Researcher: The target is the cold shock-like protein CspG: MSNSTTGLVKWFNEEKGFGFITQDNGGDDVFVHFRSITSDGFKTLAEGQKVSFEVEQGQKGLQAANVVAL

The starting nanobody, numbered sequentially, is: EVQLVESGGGLVQAGGSLRLFCAASGFPVSSKAMAWLRQAPGKRREWVALIYIFGDTDYADSVKDRFTISRDNAKNTVSLQMNSLKPEDTAIYFCARYIRRTLFLWGQGTQVTVSS

Folding the sequences together gives this model.
């Protein structure tokens, strides 16, 4: 299994294109940028949306990759 | 009063280019996410391009690498550069401002017709 994990979208600002995910496993909140969202359409997430993602170490902390709405 | 006025549409042959302009009044274009939408005859309105408040851009797959959204904060305009145009790009194009829950306010539109 890859380093994929799950969580809930804490908040996502559609006009700025980023937000944060609360990890299900109790780790630190993870930054999500719209470019990391796997979608064919307008890339957005809703507060409370269940997602799967990979956690990476970014310059300013944890960030999400390959975010998929579940 | 918020207004969006599109211009620059017209008739163009396939493979050609066209640049659309959107003059905004009543708000700074830099303060909102701005978009271009389009609607072809008999089809639903579809999203084309988006520019976020901080300047990042995103595009529908059907126009990616052919269209470029940009804005000029000094002139308070948004533009759409359309290259390698196809007959499938024929539509009324609307400049749009984000409102909420993915709802946009759009103008009256400008017609783009791409002939083969």

Modeller: All structures and outcomes here are computed rather than measured, with each mutation's effect inferred from a predicted interface.

Researcher: What happens with p.Leu50Val/p.Asp58Phe/p.Tyr98Ser in the nanobody?

Modeller: It is predicted to be damaging. It shortens an aliphatic side chain and replaces an acid in CDR2, and removes a ring from CDR3. Neither design docks convincingly, so contacts cannot explain the difference. The starting sequence remains the incumbent.

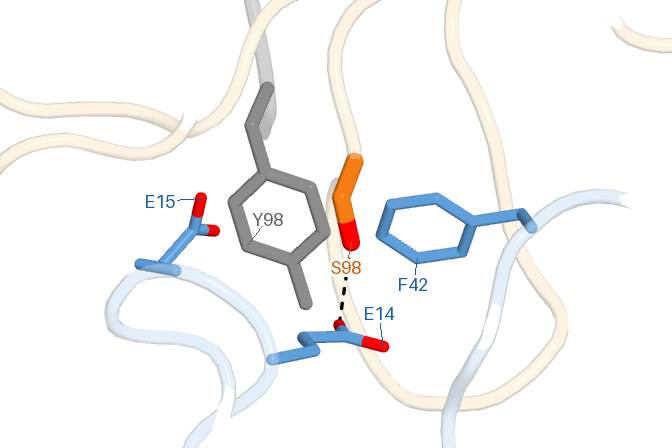
The p.Tyr98Ser site near target Glu14, Glu15 and Phe42, with the old side chain gray, the new one orange and target residues blue. Each close-up shows one of several predicted models, with close polar atoms joined by dashes; some don't hold up in repeat predictions, and the text doesn't count them.

Researcher: And p.Ser31Glu/p.Ala33Val, in CDR1?

Modeller: This pair is predicted to be advantageous and becomes the incumbent. A credible complex emerges, with Val33 against the target's loop residues Glu15 and Phe42, while Glu31 only grazes that glutamate. Valine plausibly offers more nonpolar surface than alanine, though the two mutations are not separated.

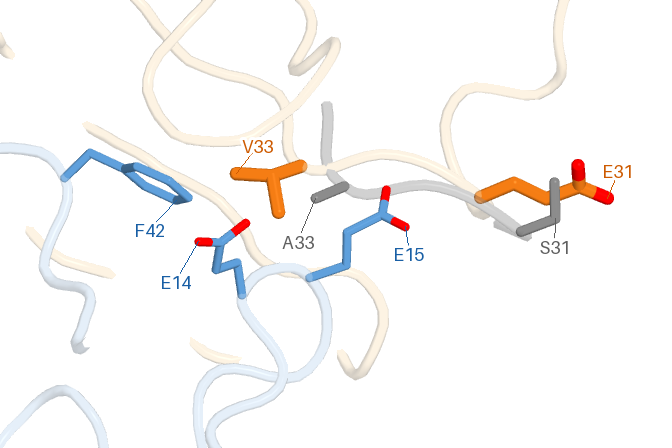
Mutations p.Ala33Val and p.Ser31Glu beside target Glu14, Glu15 and Phe42.

Researcher: How does p.Lys32Tyr/p.Ile53Leu/p.Arg101Gly compare?

Modeller: It is predicted to be severely damaging, leaving no reliable placement. In the incumbent, Lys32 forms a salt bridge with target Glu15, Ile53 makes a backbone-to-backbone hydrogen bond to the same residue, and Arg101 brushes target Glu14 and Phe42. Removing positive charges beside this acidic loop may be costly.

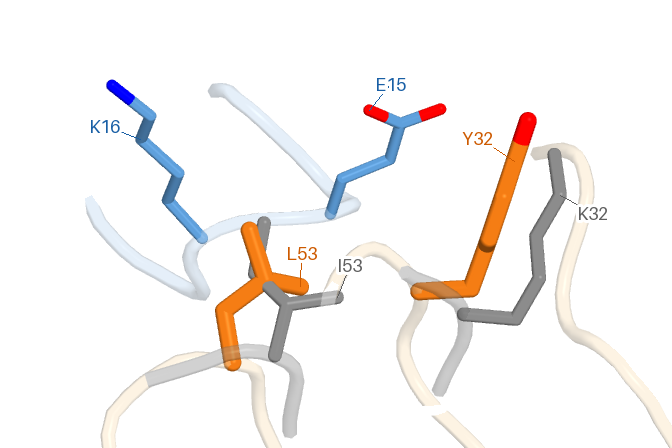
Mutations p.Ile53Leu and p.Lys32Tyr with target Glu15 and Lys16.

Researcher: What about p.Val33Leu/p.Leu50Phe/p.Thr102Ile, one in each CDR?

Modeller: The prediction is strongly advantageous, and all three carry forward. Leu33 keeps valine's contacts and adds a hydrogen bond from its backbone to target Glu15. Phe50 covers target Gly41 as well as Phe42, while position 102 remains peripheral. Fuller hydrophobic packing probably outweighs the loss of Lys32's salt bridge and of nanobody Tyr52's contact with Phe42.

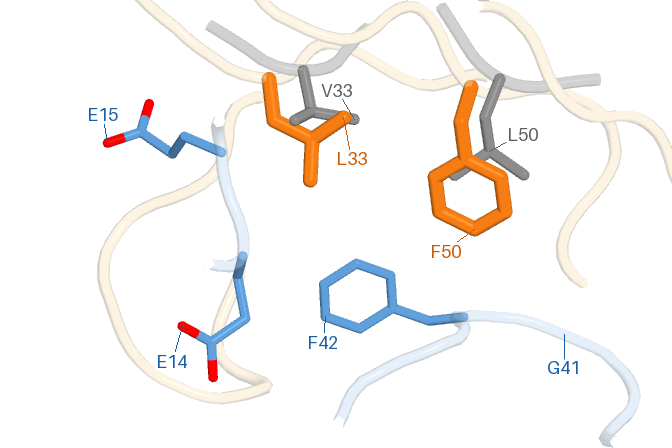
Mutations p.Val33Leu and p.Leu50Phe among target Glu15, Gly41 and Phe42.

Researcher: Where does p.Glu31Ala/p.Asp56Thr lead?

Modeller: To a result predicted to be highly damaging, with the docking now uncertain. Glu31 has little contact to lose, but Asp56 in CDR2 hydrogen-bonds to the target's strand residue His33 and rests against its helical Phe34. Shorter, neutral threonine may be a poor substitute for that carboxylate.

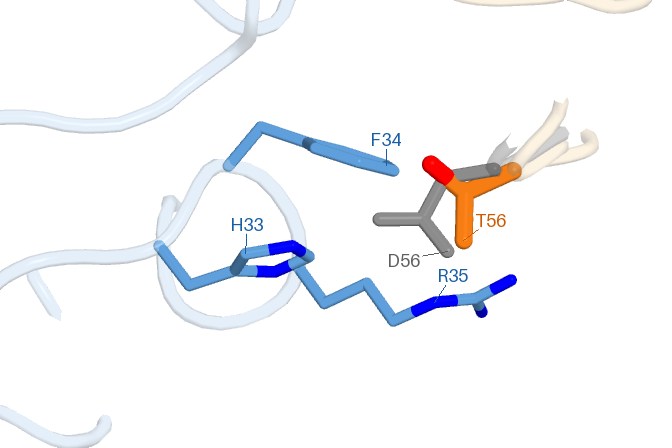
The p.Asp56Thr site with target His33, Phe34 and Arg35.

Researcher: Consider p.Phe50Tyr/p.Arg101Ile.

Modeller: That is predicted to be very damaging, although the complex persists. Tyr50 retains target Phe42 but loses Gly41, and Ile101 merely touches target Glu14 where arginine forms a salt bridge. Nanobody Tyr52 regains Phe42, but framework Trp47 loses it and Ile53 leaves target Lys16. The added hydroxyl, the missing charge or both could be responsible.

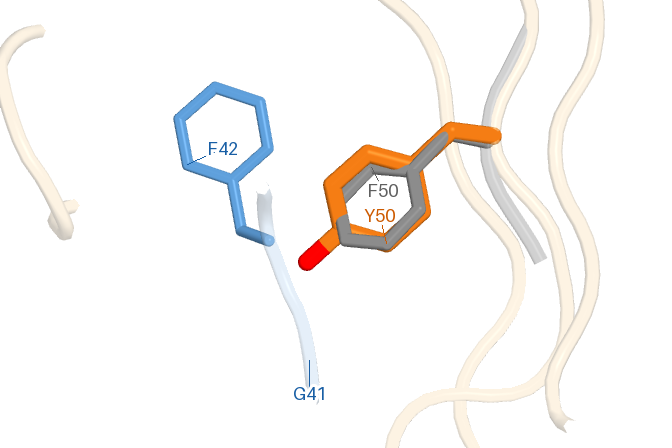
Mutation p.Phe50Tyr beside target Gly41 and Phe42.

Researcher: What does p.Leu33Phe/p.Ile102Glu do?

Modeller: It is predicted to be heavily damaging, and no dependable arrangement remains. A rigid ring may not fit where Leu33 lies against target Glu15 and Phe42. Glutamate also puts a charge where Ile102 skims the target's Phe42 and Thr44.

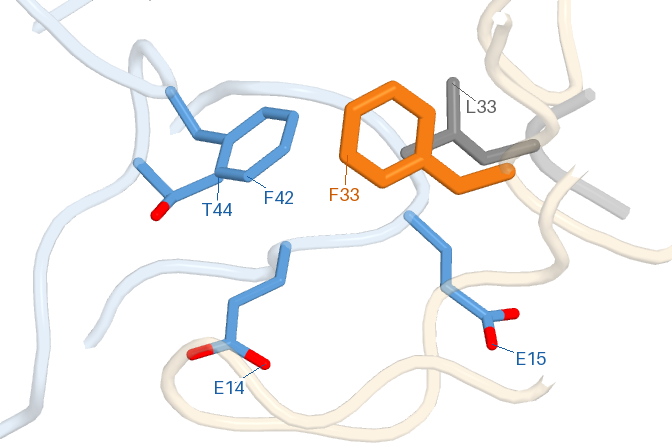
Mutation p.Leu33Phe near target Glu15, Phe42 and Thr44.

Researcher: And p.Lys32Gln/p.Leu33Val/p.Asp58Lys?

Modeller: Severely damaging, in the prediction, with no settled binding mode. Asp58 lies against target Phe34 and pairs with target Lys43, so lysine would turn attraction into repulsion. That seems the likeliest cause, since Val33 is compatible with an earlier complex and Lys32 now only brushes target Glu15.

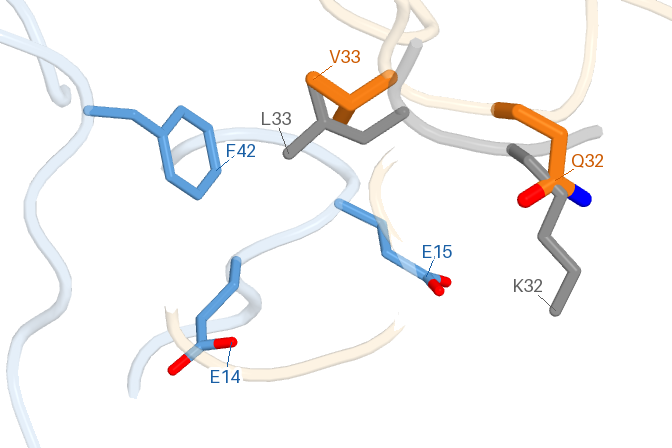
Mutations p.Leu33Val and p.Lys32Gln with target Glu14, Glu15 and Phe42.

Researcher: How about p.Tyr52Asn/p.Ile53His/p.Asp56Trp, all in CDR2?

Modeller: This variant is predicted to be very damaging, and its position on CspG becomes unclear. It removes the Tyr52 ring from target Gly17 and Phe34, puts a polar ring where Ile53 meets target Glu15 and Lys16, and replaces the acid bonded to target His33 with bulky tryptophan. Any of these could disrupt the fit.

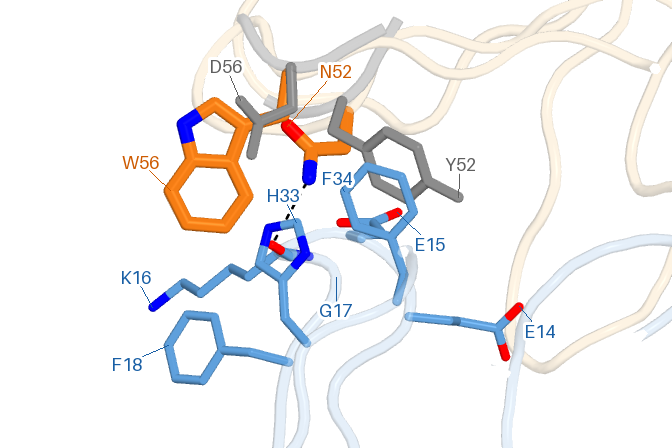
Mutations p.Tyr52Asn and p.Asp56Trp near target Gly17, His33 and Phe34.

Researcher: What comes of p.Leu33Lys/p.Asp56Leu?

Modeller: It too is predicted to be highly damaging, without a trustworthy complex. The mutations place a charge at the hydrophobic contact with target Phe42, and a nonpolar side chain where Asp56 hydrogen-bonds to target His33. Both look like chemical mismatches.

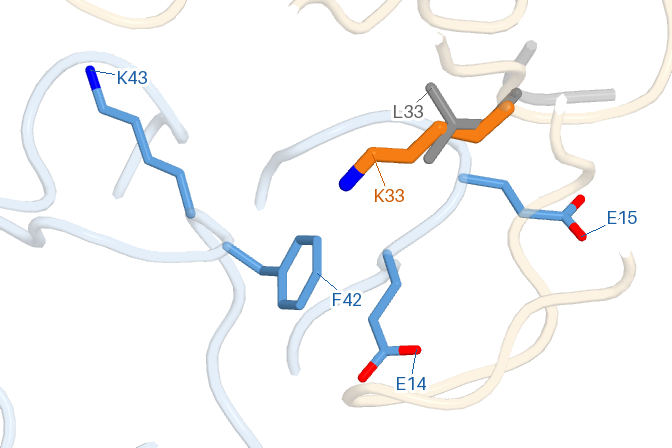
The p.Leu33Lys site with target Glu15, Phe42 and Lys43.

Researcher: And p.Lys32Arg/p.Ile53Val?

Modeller: These are predicted to be advantageous and join the incumbent. Arg32 forms a salt bridge with target Glu15, which lysine only grazes, perhaps thanks to its longer reach and broader charged group. Val53 gives up contact with target Lys16 but preserves both the packing and the backbone hydrogen bond with Glu15.

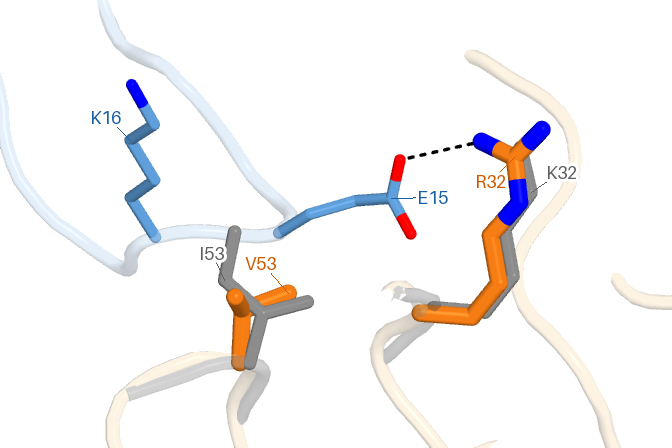
Mutations p.Ile53Val and p.Lys32Arg beside target Glu15 and Lys16.

Researcher: What is the effect of p.Tyr52Ile/p.Tyr98Asp?

Modeller: It is predicted to be severely damaging, and the docking loses definition. Tyr52's ring no longer covers target Gly17 and Phe34. In CDR3, Tyr98 hydrogen-bonds to target Glu14 and nestles against it, Glu15 and Phe42. Aspartate would offer far less surface and face like charges.

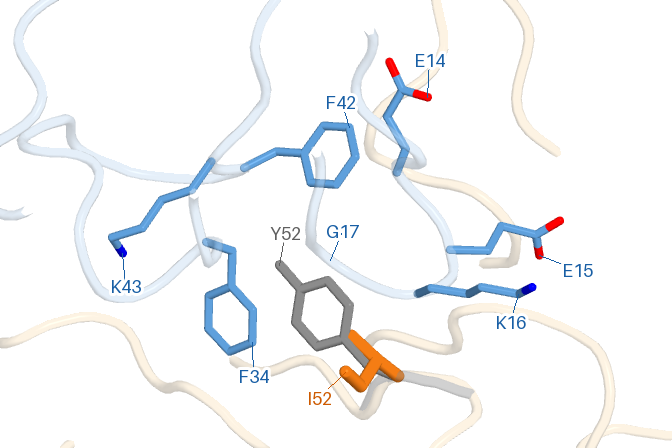
Mutation p.Tyr52Ile near target Gly17 and Phe34, with the variant laid onto the earlier design's pose.

Researcher: How does p.Phe50Leu/p.Ile102Arg/p.Phe104Asp fare?

Modeller: The predictions make it heavily damaging, with no convincing placement. Nanobody Phe50 and Phe104 both lean on target Phe42, and Ile102 sits at its edge. Removing both rings while introducing charges probably dismantles the hydrophobic surround.

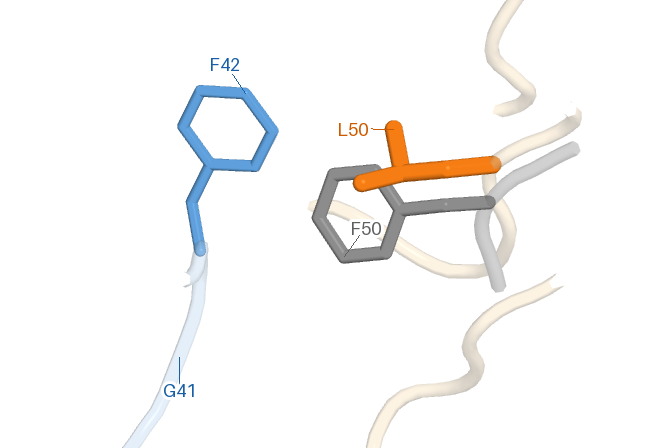
The p.Phe50Leu site with target Gly41 and Phe42.

Researcher: What about p.Leu33Ile/p.Asp58Glu?

Modeller: Conservative as they are, they are predicted to be very damaging, leaving the complex unresolved. Isoleucine branches closer to the backbone than leucine beside target Glu15 and Phe42, and glutamate lengthens the acid paired with target Lys43. Geometry may matter at either site, but the contacts do not explain so large a drop.

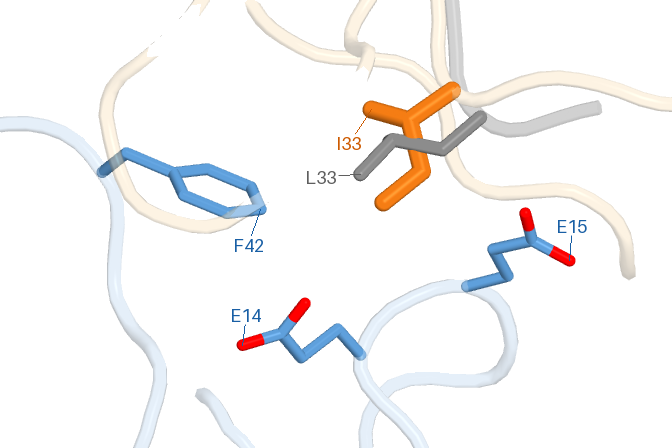
Mutation p.Leu33Ile beside target Glu14, Glu15 and Phe42.

Researcher: And p.Glu31Lys/p.Leu33Asn?

Modeller: This is predicted to be highly damaging, with no clear docking. Polar asparagine is probably a poor replacement for leucine against target Phe42. The charge reversal at nanobody position 31 may contribute, although Glu31 only skims target Glu15.

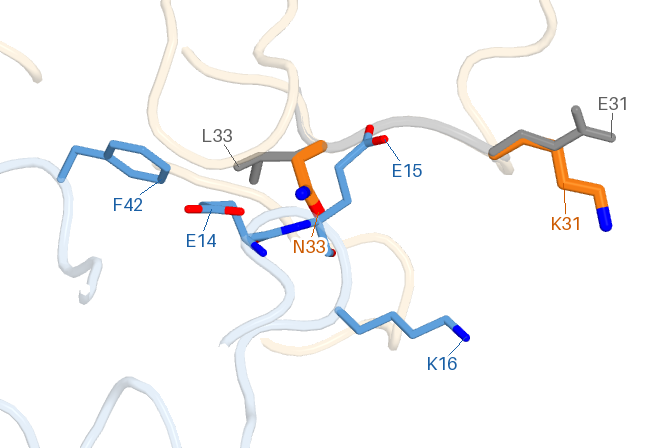
Mutations p.Leu33Asn and p.Glu31Lys near target Glu15 and Phe42, with the variant laid onto the earlier design's pose.

Researcher: What happens with p.Phe50Leu/p.Val53Ile/p.Phe54Leu?

Modeller: It is predicted to be damaging, though the complex holds. Leu50 keeps target Phe42 but loses Gly41, and Ile53 reproduces valine's contacts. Leu54 touches only target Phe18, whereas phenylalanine also reaches Lys16. Nanobody Tyr98 loses its hydrogen bond to target Glu14. Thinner packing is a plausible cause.

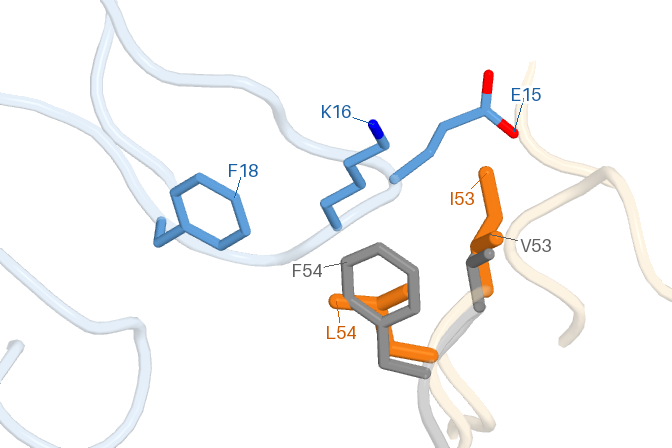
Mutations p.Val53Ile and p.Phe54Leu with target Glu15, Lys16 and Phe18.

Researcher: And p.Arg32Asn/p.Phe54Gln?

Modeller: This pair is also predicted to be damaging. Gln54 leaves target Phe18 but hydrogen-bonds to the backbone of target Lys16, a residue that nanobody Tyr52 now touches too. Those gains apparently cannot offset the losses at target Glu15, where Asn32 makes no salt bridge and Leu33's backbone hydrogen bond disappears.

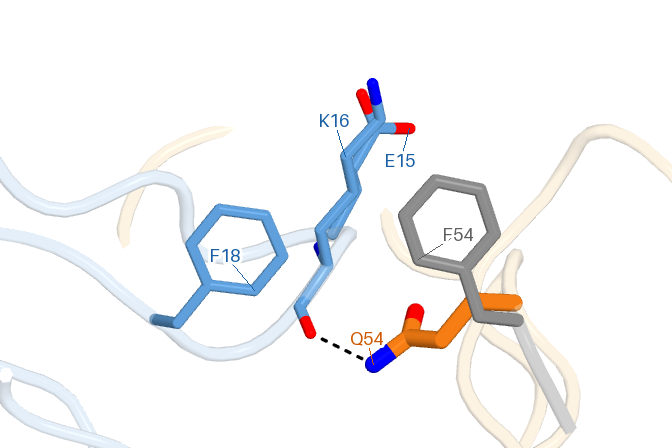
Mutation p.Phe54Gln near target Glu15, Lys16 and Phe18.

Researcher: What of p.Phe54Leu/p.Ile102Thr?

Modeller: It is predicted to be advantageous and becomes the incumbent. Leu54 stays against target Lys16 and lets go of Phe18, while the restored Thr102 brushes target Phe42 and Thr44 much as isoleucine does. The contacts offer no clear reason for the gain, but they suggest that Leu54 alone does not explain its earlier variant's decline.

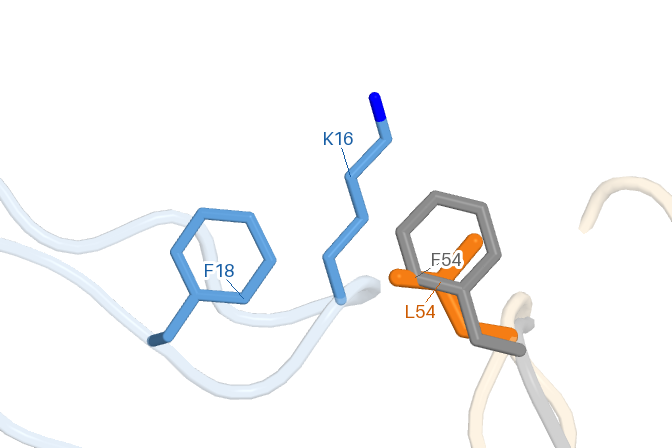
Mutation p.Phe54Leu beside target Lys16 and Phe18.

Researcher: And p.Asp58Tyr/p.Phe104Glu?

Modeller: The variant is predicted to be severely damaging, despite still docking. Tyr58 touches target Phe34 and Lys43 without the salt bridge, and Glu104 loses target Phe42, finding no steady partner. Nanobody Phe50 also leaves target Gly41, and Tyr98 leaves Glu15. Extra contacts from nanobody residues 52 to 54 apparently do not compensate.

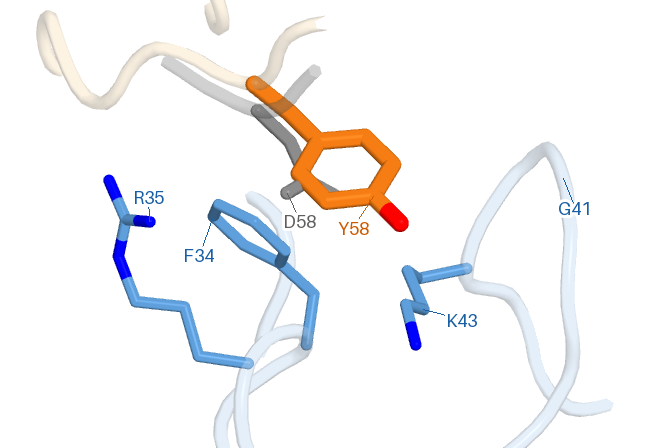
Mutation p.Asp58Tyr with target Phe34, Arg35 and Lys43.

Researcher: Which design is best overall?

Modeller: The one carrying p.Ser31Glu/p.Lys32Arg/p.Ala33Leu/p.Leu50Phe/p.Ile53Val/p.Phe54Leu relative to the start. Its predicted interface is confident and far better than the original's.

Its sequence is: EVQLVESGGGLVQAGGSLRLFCAASGFPVSERLMAWLRQAPGKRREWVAFIYVLGDTDYADSVKDRFTISRDNAKNTVSLQMNSLKPEDTAIYFCARYIRRTLFLWGQGTQVTVSS

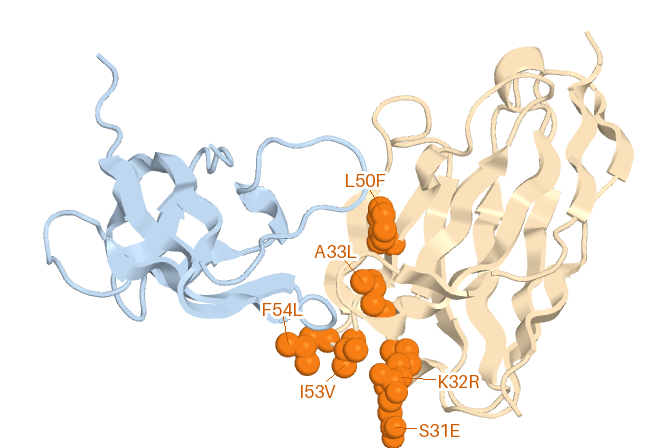
The whole final complex, with the target pale blue, the nanobody pale orange and side chains that differ from the start as orange spheres.

Researcher: What does this target want from a binder?

Modeller: The predictions favor a hydrophobic surround for target Phe42, supplied by nanobody Leu33, Trp47, Phe50, Tyr98 and Phe104, with Trp47 and Phe50 also covering target Gly41. At target Glu15, they favor a salt bridge from Arg32 and backbone hydrogen bonds from Leu33 and Val53, with Leu54 against neighboring Lys16.

Around target Phe34, they favor an aromatic Tyr52 and short acids at nanobody positions 56 and 58, which engage target His33 and Lys43 respectively. Between those acids, Thr57's backbone bonds to target Arg35.

Because the mutations come in groups, individual preferences remain inferences. The predictions argue against polar or bulkier replacements for nanobody Leu33, replacing its aromatic residues at 50, 52, 98 or 104, altering Asp56 or Asp58, and removing positive charge at 32 or 101 beside the target's acidic loop.